An arginine sits in a loop at one end of this binding site, just past a helix that offers small alanines alongside a glutamate and an aspartate. The rest of that loop and a short strand complete the patch. The target is a BON domain-containing protein from Rhizobium, and the starting design was an 86-residue minibinder with three helices. All the structures and binding effects here were computed, and would need experiments to confirm them.

Target sequence: MVFKERTFFGTDPGDVAADQPADLEARVADTLAAMRDIEASDVSVVSRGNTIVLSGFIGSPDEADRAVEAAKSVEGVNEVVNQLTIPEMRN

Starting binder: SNKLKKEIKKFKKIIKKGRKAMRNLKKVLKKMSKKERKKYLKKLLKNFEKTWIELKKLPEEHPEVRQLLITLRIFIFEVLRRLRES

A model of the two together, with the target as the first chain:
């Protein structure tokens, strides 16, 4: 986990070591945040069973498509609901 | 409980400020030198890590707490990625 290389202590290491998230939302969030070709900071990730709902804002339709495909690639995801908004299609 | 609702509301405000900072991050970094970018990202990371430690004290089974943790996780991971690249 990237946090354990920093001075991110404050609780038991096991509790802080949620660096390997078992739950679907966290695994999808990590996947999106690792992508260099999208800006994921305005994206919300919610799981409902094995369905991932992506909402919030993303920079372009291409970024949205990449985010959806990346979420689909995560083990345990059966369906992705795309509710992403592109704030102001300026071009 | 009322105490938990109060804490959640507090963290929602903190995360809202963090989201605004992340939304503007590319623009802000573009105006900075390489050294300034690294310093800025380290400061931002320190603030998010502090928030993470405090937020983890709340019950993670609560849906709103889970969402705050997920959002903050995205912020931290994205800042770390940029630090590795800077």
């Amino acid at each position: 986990m990237v946090f354990k290389e920093r001075t991110f202590f404050g609780t038991d290491p096991g509790d802080v070591a949620a660096d390997q998230p078992a739950d679907l939302e966290a695994r999808v969030a990590d996947t999106l945040a690792a992508m260099r070709d999208i800006e994921a900071s305005d994206v919300s990730v919610v799981s409902r069973g094995n369905t991932i709902v992506l909402s919030g804002f993303i920079g372009s339709p291409d970024e949205a498509d990449r985010a959806v495909e990346a979420a689909k690639s995560v083990e345990g995801v059966n369906e992705v609901v795309n509710q992403l908004t592109i704030p102001e299609m300026r071009n | 409980s009322n105490k938990l609702k109060k804490e959640i509301k507090k963290f929602k405000k903190i995360i809202k400020k963090g989201r605004k900072a992340m939304r503007n991050l590319k623009k802000v970094l573009k105006k900075m030198s390489k050294k300034e970018r690294k310093k800025y990202l380290k400061k931002l990371l320190k603030n998010f890590e502090k928030t993470w430690i405090e937020l983890k004290k709340l019950p993670e089974e609560h849906p709103e707490v889970r969402q705050l943790l997920i959002t903050l996780r995205i912020f931290i991971f994205e800042v770390l990625r940029r630090l590795r690249e800077s």

The binder's third helix made most of the initial contacts, running from the target's E25 across its alanines to that arginine, R36. The first helix met the target's S41 and D42, and the second its R6 and F8. Each mutant was built on the incumbent, the best design so far, and compared with it.

The first mutant, L45H+I70V, underperformed in silico. On the binder's second helix, L45 had rested against the target's R6, while I70 on the third had covered the target's E25 and A26. Histidine is more polar than leucine and valine is shorter than isoleucine, so either could have loosened the fit. With no reliable docked structure for the mutant, neither could be singled out.

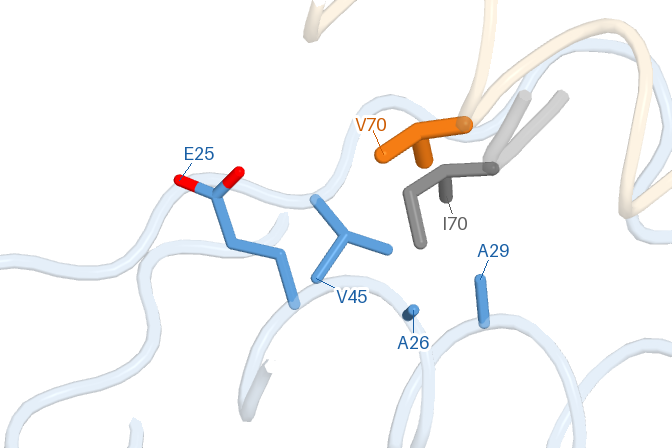
I70V near the target's E25, A26, A29 and V45, with the old side chain gray, the new one orange and target residues blue. These views use one predicted model apiece and draw its polar contacts as dashes; the text counts only contacts that most of the models share.

For K56Y+R73Y+F75Q, predicted affinity was lower, and no binding mode emerged with confidence. The binder's K56, on the second helix, had only grazed the target's D15. On the third helix, R73 had formed a salt bridge with the target's D30, and F75 had leaned on the target's S41. Tyrosine cannot supply arginine's charge, which made the lost bridge a plausible cause, though not an isolated one.

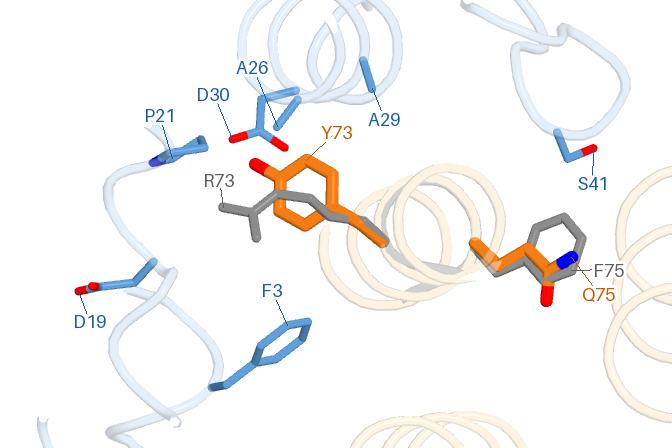
R73Y and F75Q laid onto the earlier pose, with target residues including P21, D30 and S41.

L45Q+I74W+I76W was predicted to be harmful. Its placement on the target was uncertain too. In the binder's third helix, I76 had made no consistent contact, but I74 had nestled against the target's A29 and A40. Tryptophan may have been too large for that close approach, although the other two mutations could have contributed.

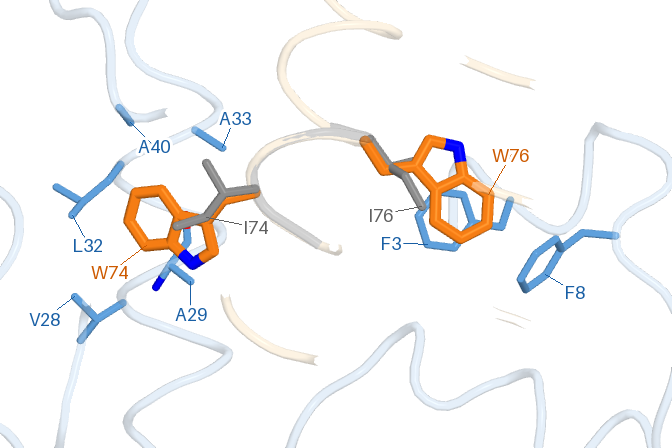
I74W and I76W superimposed on the earlier pose, near the target's A29, L32, A33 and A40.

K9R, in the first helix, left predicted affinity about the same. It preserved the positive charge, and neither side chain held a steady contact with the target. Elsewhere, the binder's F77 picked up the target's F9, and the binder's Q67 lost its hydrogen bond to the target's E25. The starting design stayed in place.

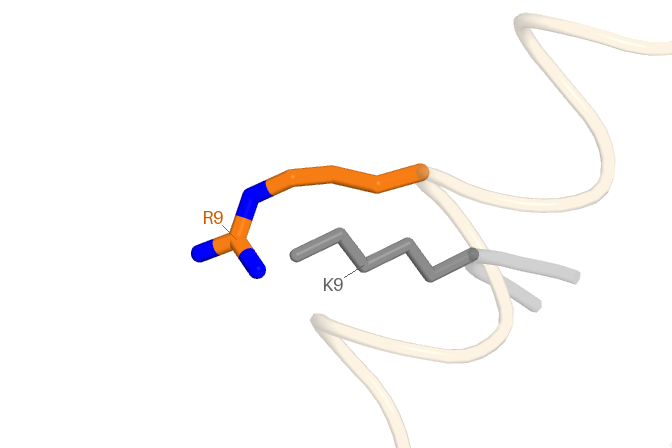
K9R, with no target residue near enough to be drawn.

The combination L45Q+F77L+R81T was predicted to be harmless, though no improvement. The binder's Q45 let go of the target's R6. On the third helix, L77 kept the target's D30 and A33, exchanging A34 for F9. The binder's R81 had lain against the target's R36 despite their like charges, whereas T81 only brushed the target's A33 and A34. The binder's E78 also gained a hydrogen bond to the target's A40 backbone. Gains and losses may have cancelled, and the mutations were not kept.

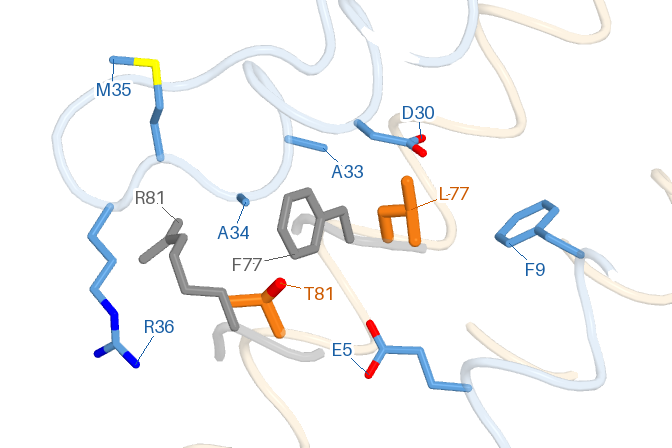
F77L and R81T beside the target's F9, D30, A33, A34 and R36.

Predicted affinity was lower with W52F+R66W. The binder's W52, in the second helix, had packed against the target's F8, and R66, in the third, had paired with the target's E25. The mutant shrank one aromatic side chain and replaced a salt-bridging residue with a bulky neutral one. Either might have mattered, and the modelled complex was too uncertain to tell.

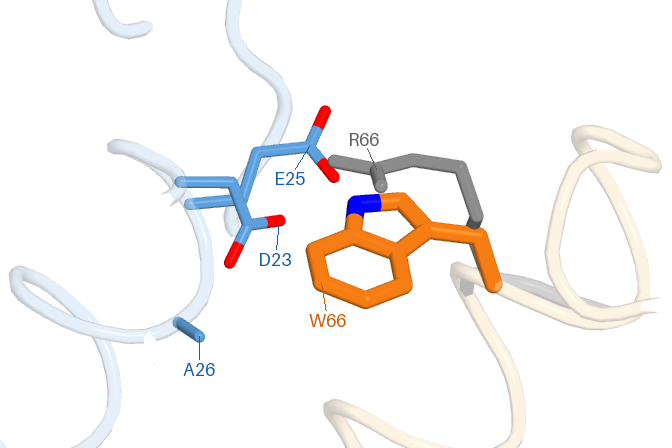
R66W placed on the earlier pose, next to the target's D23, E25 and A26.

On its own, I74Y underperformed in silico. Where the binder's isoleucine had fitted against the target's A29 and A40, tyrosine yielded no dependable arrangement. Together with the earlier mutant containing I74W, this suggested that the spot suits a compact aliphatic side chain and has little room for a large ring.

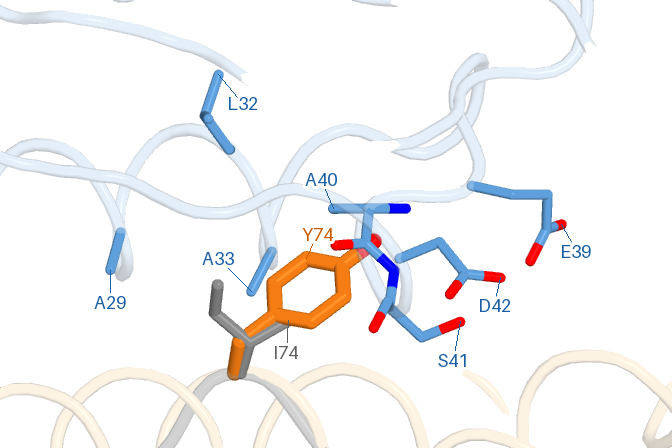
I74Y overlaid on the earlier pose, among the target's A29, L32, A33, A40 and S41.

R73M+F77L+L80V, all in the third helix, was predicted to be harmful. It too failed to dock convincingly. The binder's L80 had hardly reached the target's R6, and F77L had already been tolerated in another combination. That cast suspicion on R73M, since methionine keeps much of arginine's length but cannot form a salt bridge with the target's D30.

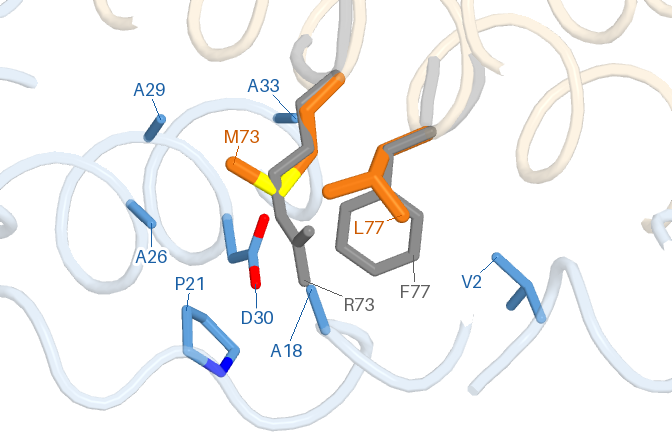
R73M and F77L mapped onto the earlier pose, near the target's P21, A26, D30 and A33.

With K5R+E78M, predicted affinity was higher, and this mutant became the incumbent. Binder position 5, in the first helix, had no lasting target contact before or after. On the third helix, E78 had sat close to the target's E39, acid beside acid, whereas M78 packed against the target's A33, A40 and S41. Replacing repulsion with a flexible, nonpolar contact was the likelier source of the gain, although E78M was not tested alone. The improvement came despite the binder's R82 losing its salt bridge to the target's E39.

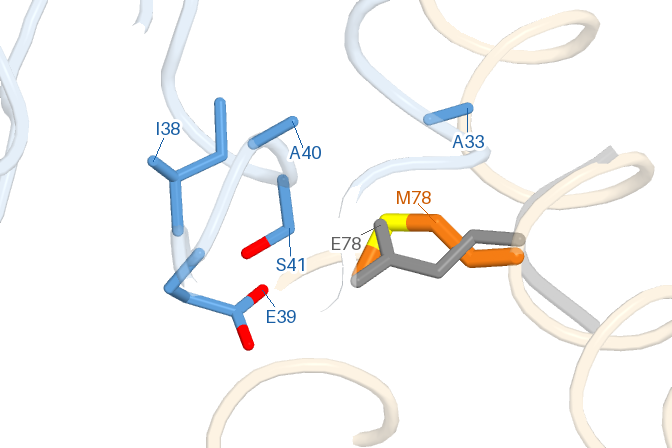
E78M with the target's A33, I38, E39, A40 and S41.

W52Y underperformed the new incumbent in silico. The binder's W52 had by then been lying against the target's F9, while tyrosine met the target's V16 in a shifted pose. The binder's R66 gained a salt bridge to the target's D23, but R73 lost its packing against the target's D30. As with the mutant containing W52F, a smaller ring may have supported the binder's orientation less well.

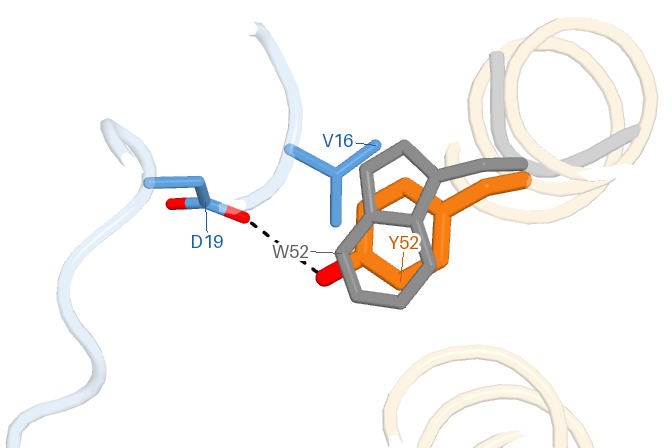
W52Y near the target's V16 and D19, with the old binder laid onto the new pose.

Predicted affinity was much lower for R23K+R66Q+R81Y, which had no trustworthy bound structure. Three binder arginines went at once. R23, on the first helix, had bridged to the target's D42, and R66 to the target's E25. R81 had hydrogen-bonded to the target's A33 backbone and lain against its A34 and R36. Only the lysine preserved a charge, so several polar interactions may have weakened together.

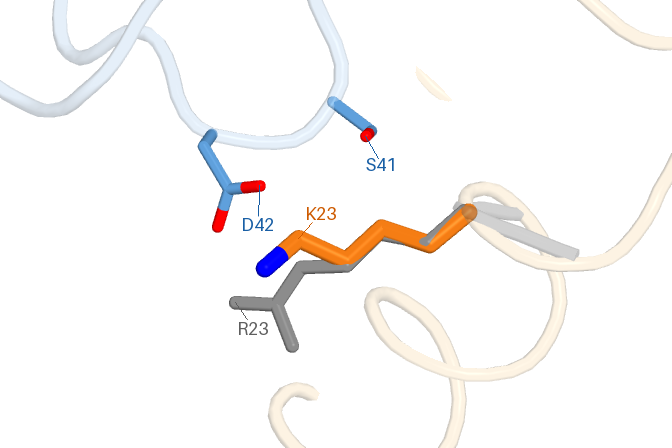
R23K set onto the earlier pose, beside the target's S41 and D42.

T51V+E60Q+L80K outperformed the incumbent in silico and replaced it. Binder positions 51, in the second helix, and 60, in a loop, stayed clear of the target, while L80K gave up a faint touch on the target's F8. The pose moved, bringing the binder's F77 against the target's A34 and letting R81 hydrogen-bond to the target's M35 backbone. The binder's E49 and E85 lost their packing on the target's F8 and R36, respectively. The mutated residues' own contacts did not explain the gain, though a more positive binder might suit this acidic site.

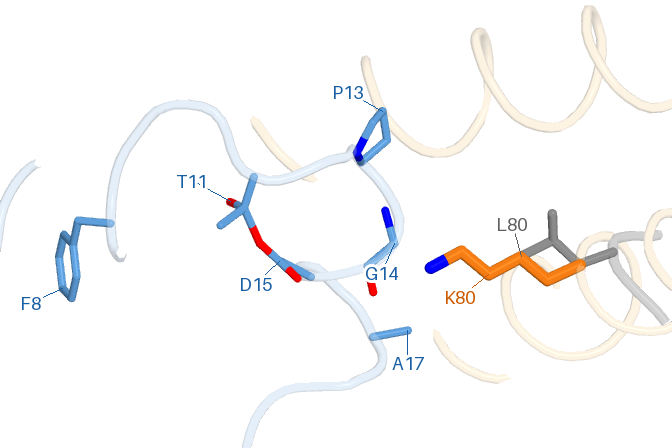
L80K with the target's F8, T11, P13, G14, D15 and A17.

K80R+R81I was predicted to be harmful. Binder position 80 remained positive and without a steady partner. Next door, R81 had packed on the target's R36 and hydrogen-bonded to its M35 backbone, while isoleucine only met the target's A34. The loss of reach and hydrogen bonding may have hurt, but R81T had been tolerated in an earlier combination, so any need for arginine seemed to depend on context.

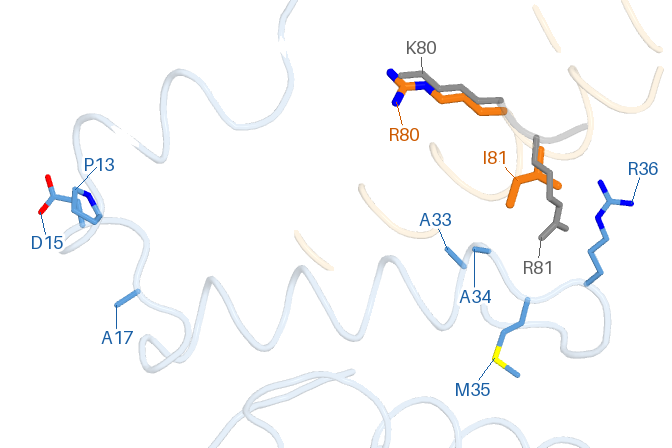
R81I and K80R, with target residues including A33, A34, M35 and R36.

F77G gave much higher predicted affinity and was carried forward. The binder's phenylalanine had covered the target's A33 and A34, while glycine scarcely reached A33. The binder's R81 now packed on the target's A34, giving up its hydrogen bond to the target's M35 and its close like-charge approach to R36. The binder's E85 regained packing on the target's R36, and I74 lost contact with the target's A33. Glycine usually destabilizes a helix, so the gain was surprising. Perhaps the ring had kept the neighboring side chains from settling, and the earlier leucine had been too bulky to offer the same relief.

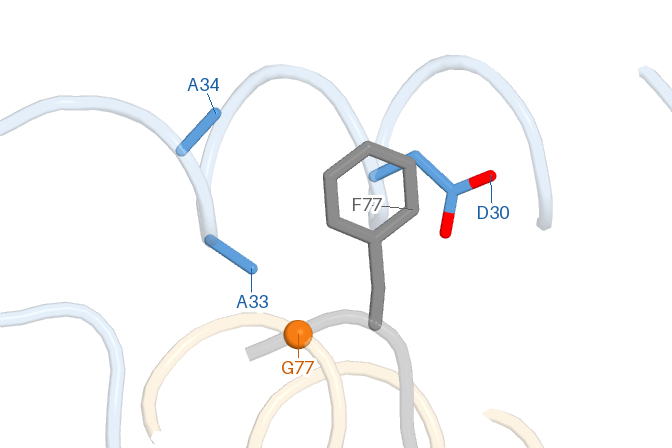
F77G opposite the target's D30, A33 and A34.

R23A+E49T performed about as well as the incumbent in silico and was not retained. The binder's A23 lost the salt bridge to the target's D42 and only skimmed the target's S41, while position 49 on the second helix stayed out of contact. The pose shifted, but the bridge appeared dispensable in this setting.

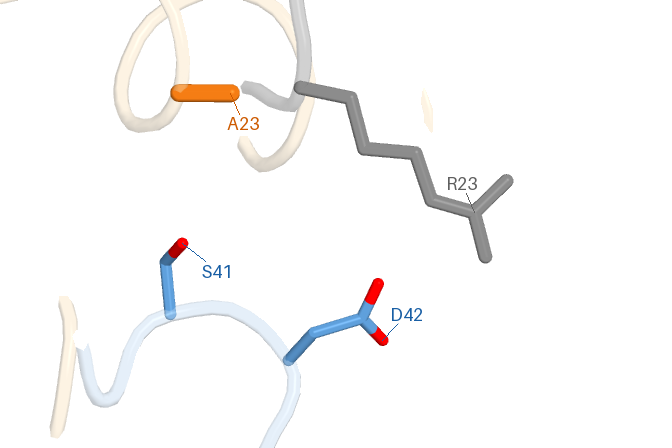
R23A next to the target's S41 and D42.

M78K was predicted to be very harmful. The binder's methionine had packed on the target's A33, A40 and S41. Lysine kept only A33 of these and hydrogen-bonded to the backbone of the target's M35 and I38. The pose changed, and the binder's R81 again came close to the like charge of the target's R36. With both glutamate and lysine faring worse than methionine, this position seemed to want nonpolar packing more than either charge.

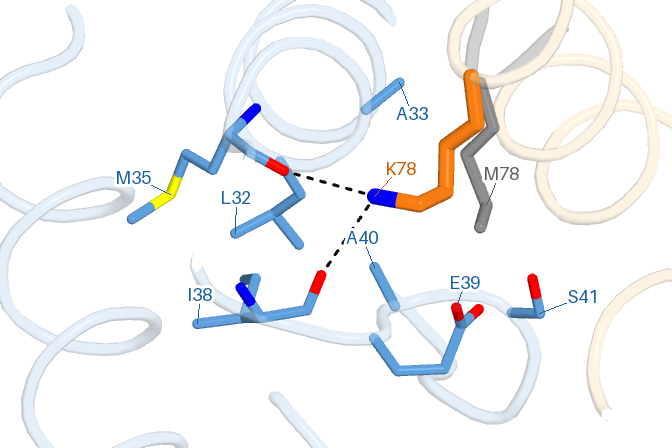
M78K among the target's A33, M35, I38, A40 and S41.

Predicted affinity was essentially unchanged by E49D, so the incumbent stood. The binder's glutamate had had no steady partner, whereas the shorter aspartate hydrogen-bonded to the target's G14 backbone and packed on its G14 and V16. In the shifted pose, the binder's L45 also met the target's P13, and W52 met the target's V16 and A17. These additional contacts outside the main site brought no computed benefit.

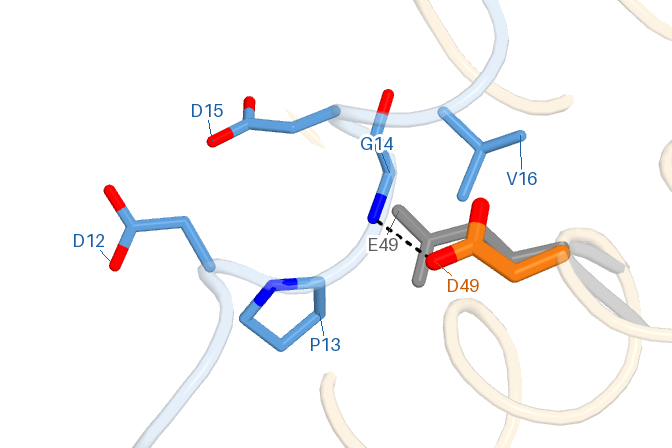
E49D near the target's P13, G14, D15 and V16, with the old binder laid onto the new pose.

The best design overall carried K5R+T51V+E60Q+F77G+E78M+L80K. It far outperformed the starting design in silico, and its interface was modelled with confidence.

Final binder: SNKLRKEIKKFKKIIKKGRKAMRNLKKVLKKMSKKERKKYLKKLLKNFEKVWIELKKLPQEHPEVRQLLITLRIFIGMVKRRLRES

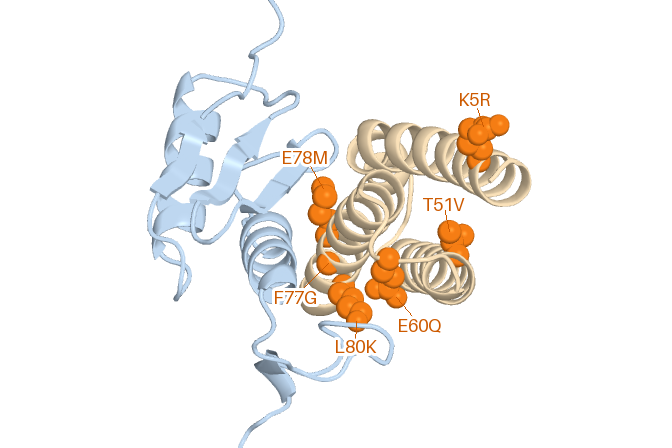
The final complex, with the target pale blue, the binder pale orange and side chains that differ from the start as orange spheres.

The predictions favor a binder whose third helix lies close against the target's alanines. They point to a compact aliphatic residue at binder position 74 for the target's A29 and A40, glycine at 77 opposite the target's A33, and methionine at 78 for the target's A33, A40 and S41. Large aromatics at 74 or 77 and charges at 78 are best avoided. The binder's I70 and F75 extended the packing to the target's E25 and S41, though neither was tested alone.

Around that core, the models favor polar partners: the binder's R73 for the target's D30, Q67 for the target's V45 backbone, R81 for the target's A33 backbone, and E85 for the target's R36. On the first helix, R19 and R23 both paired with the target's D42, although R23 appeared replaceable. Tryptophan looked worth keeping at binder position 52, but adding second-helix contacts earned nothing. In these predictions, the target rewarded a close fit of suitable side chains more than extra bulk or extra contacts.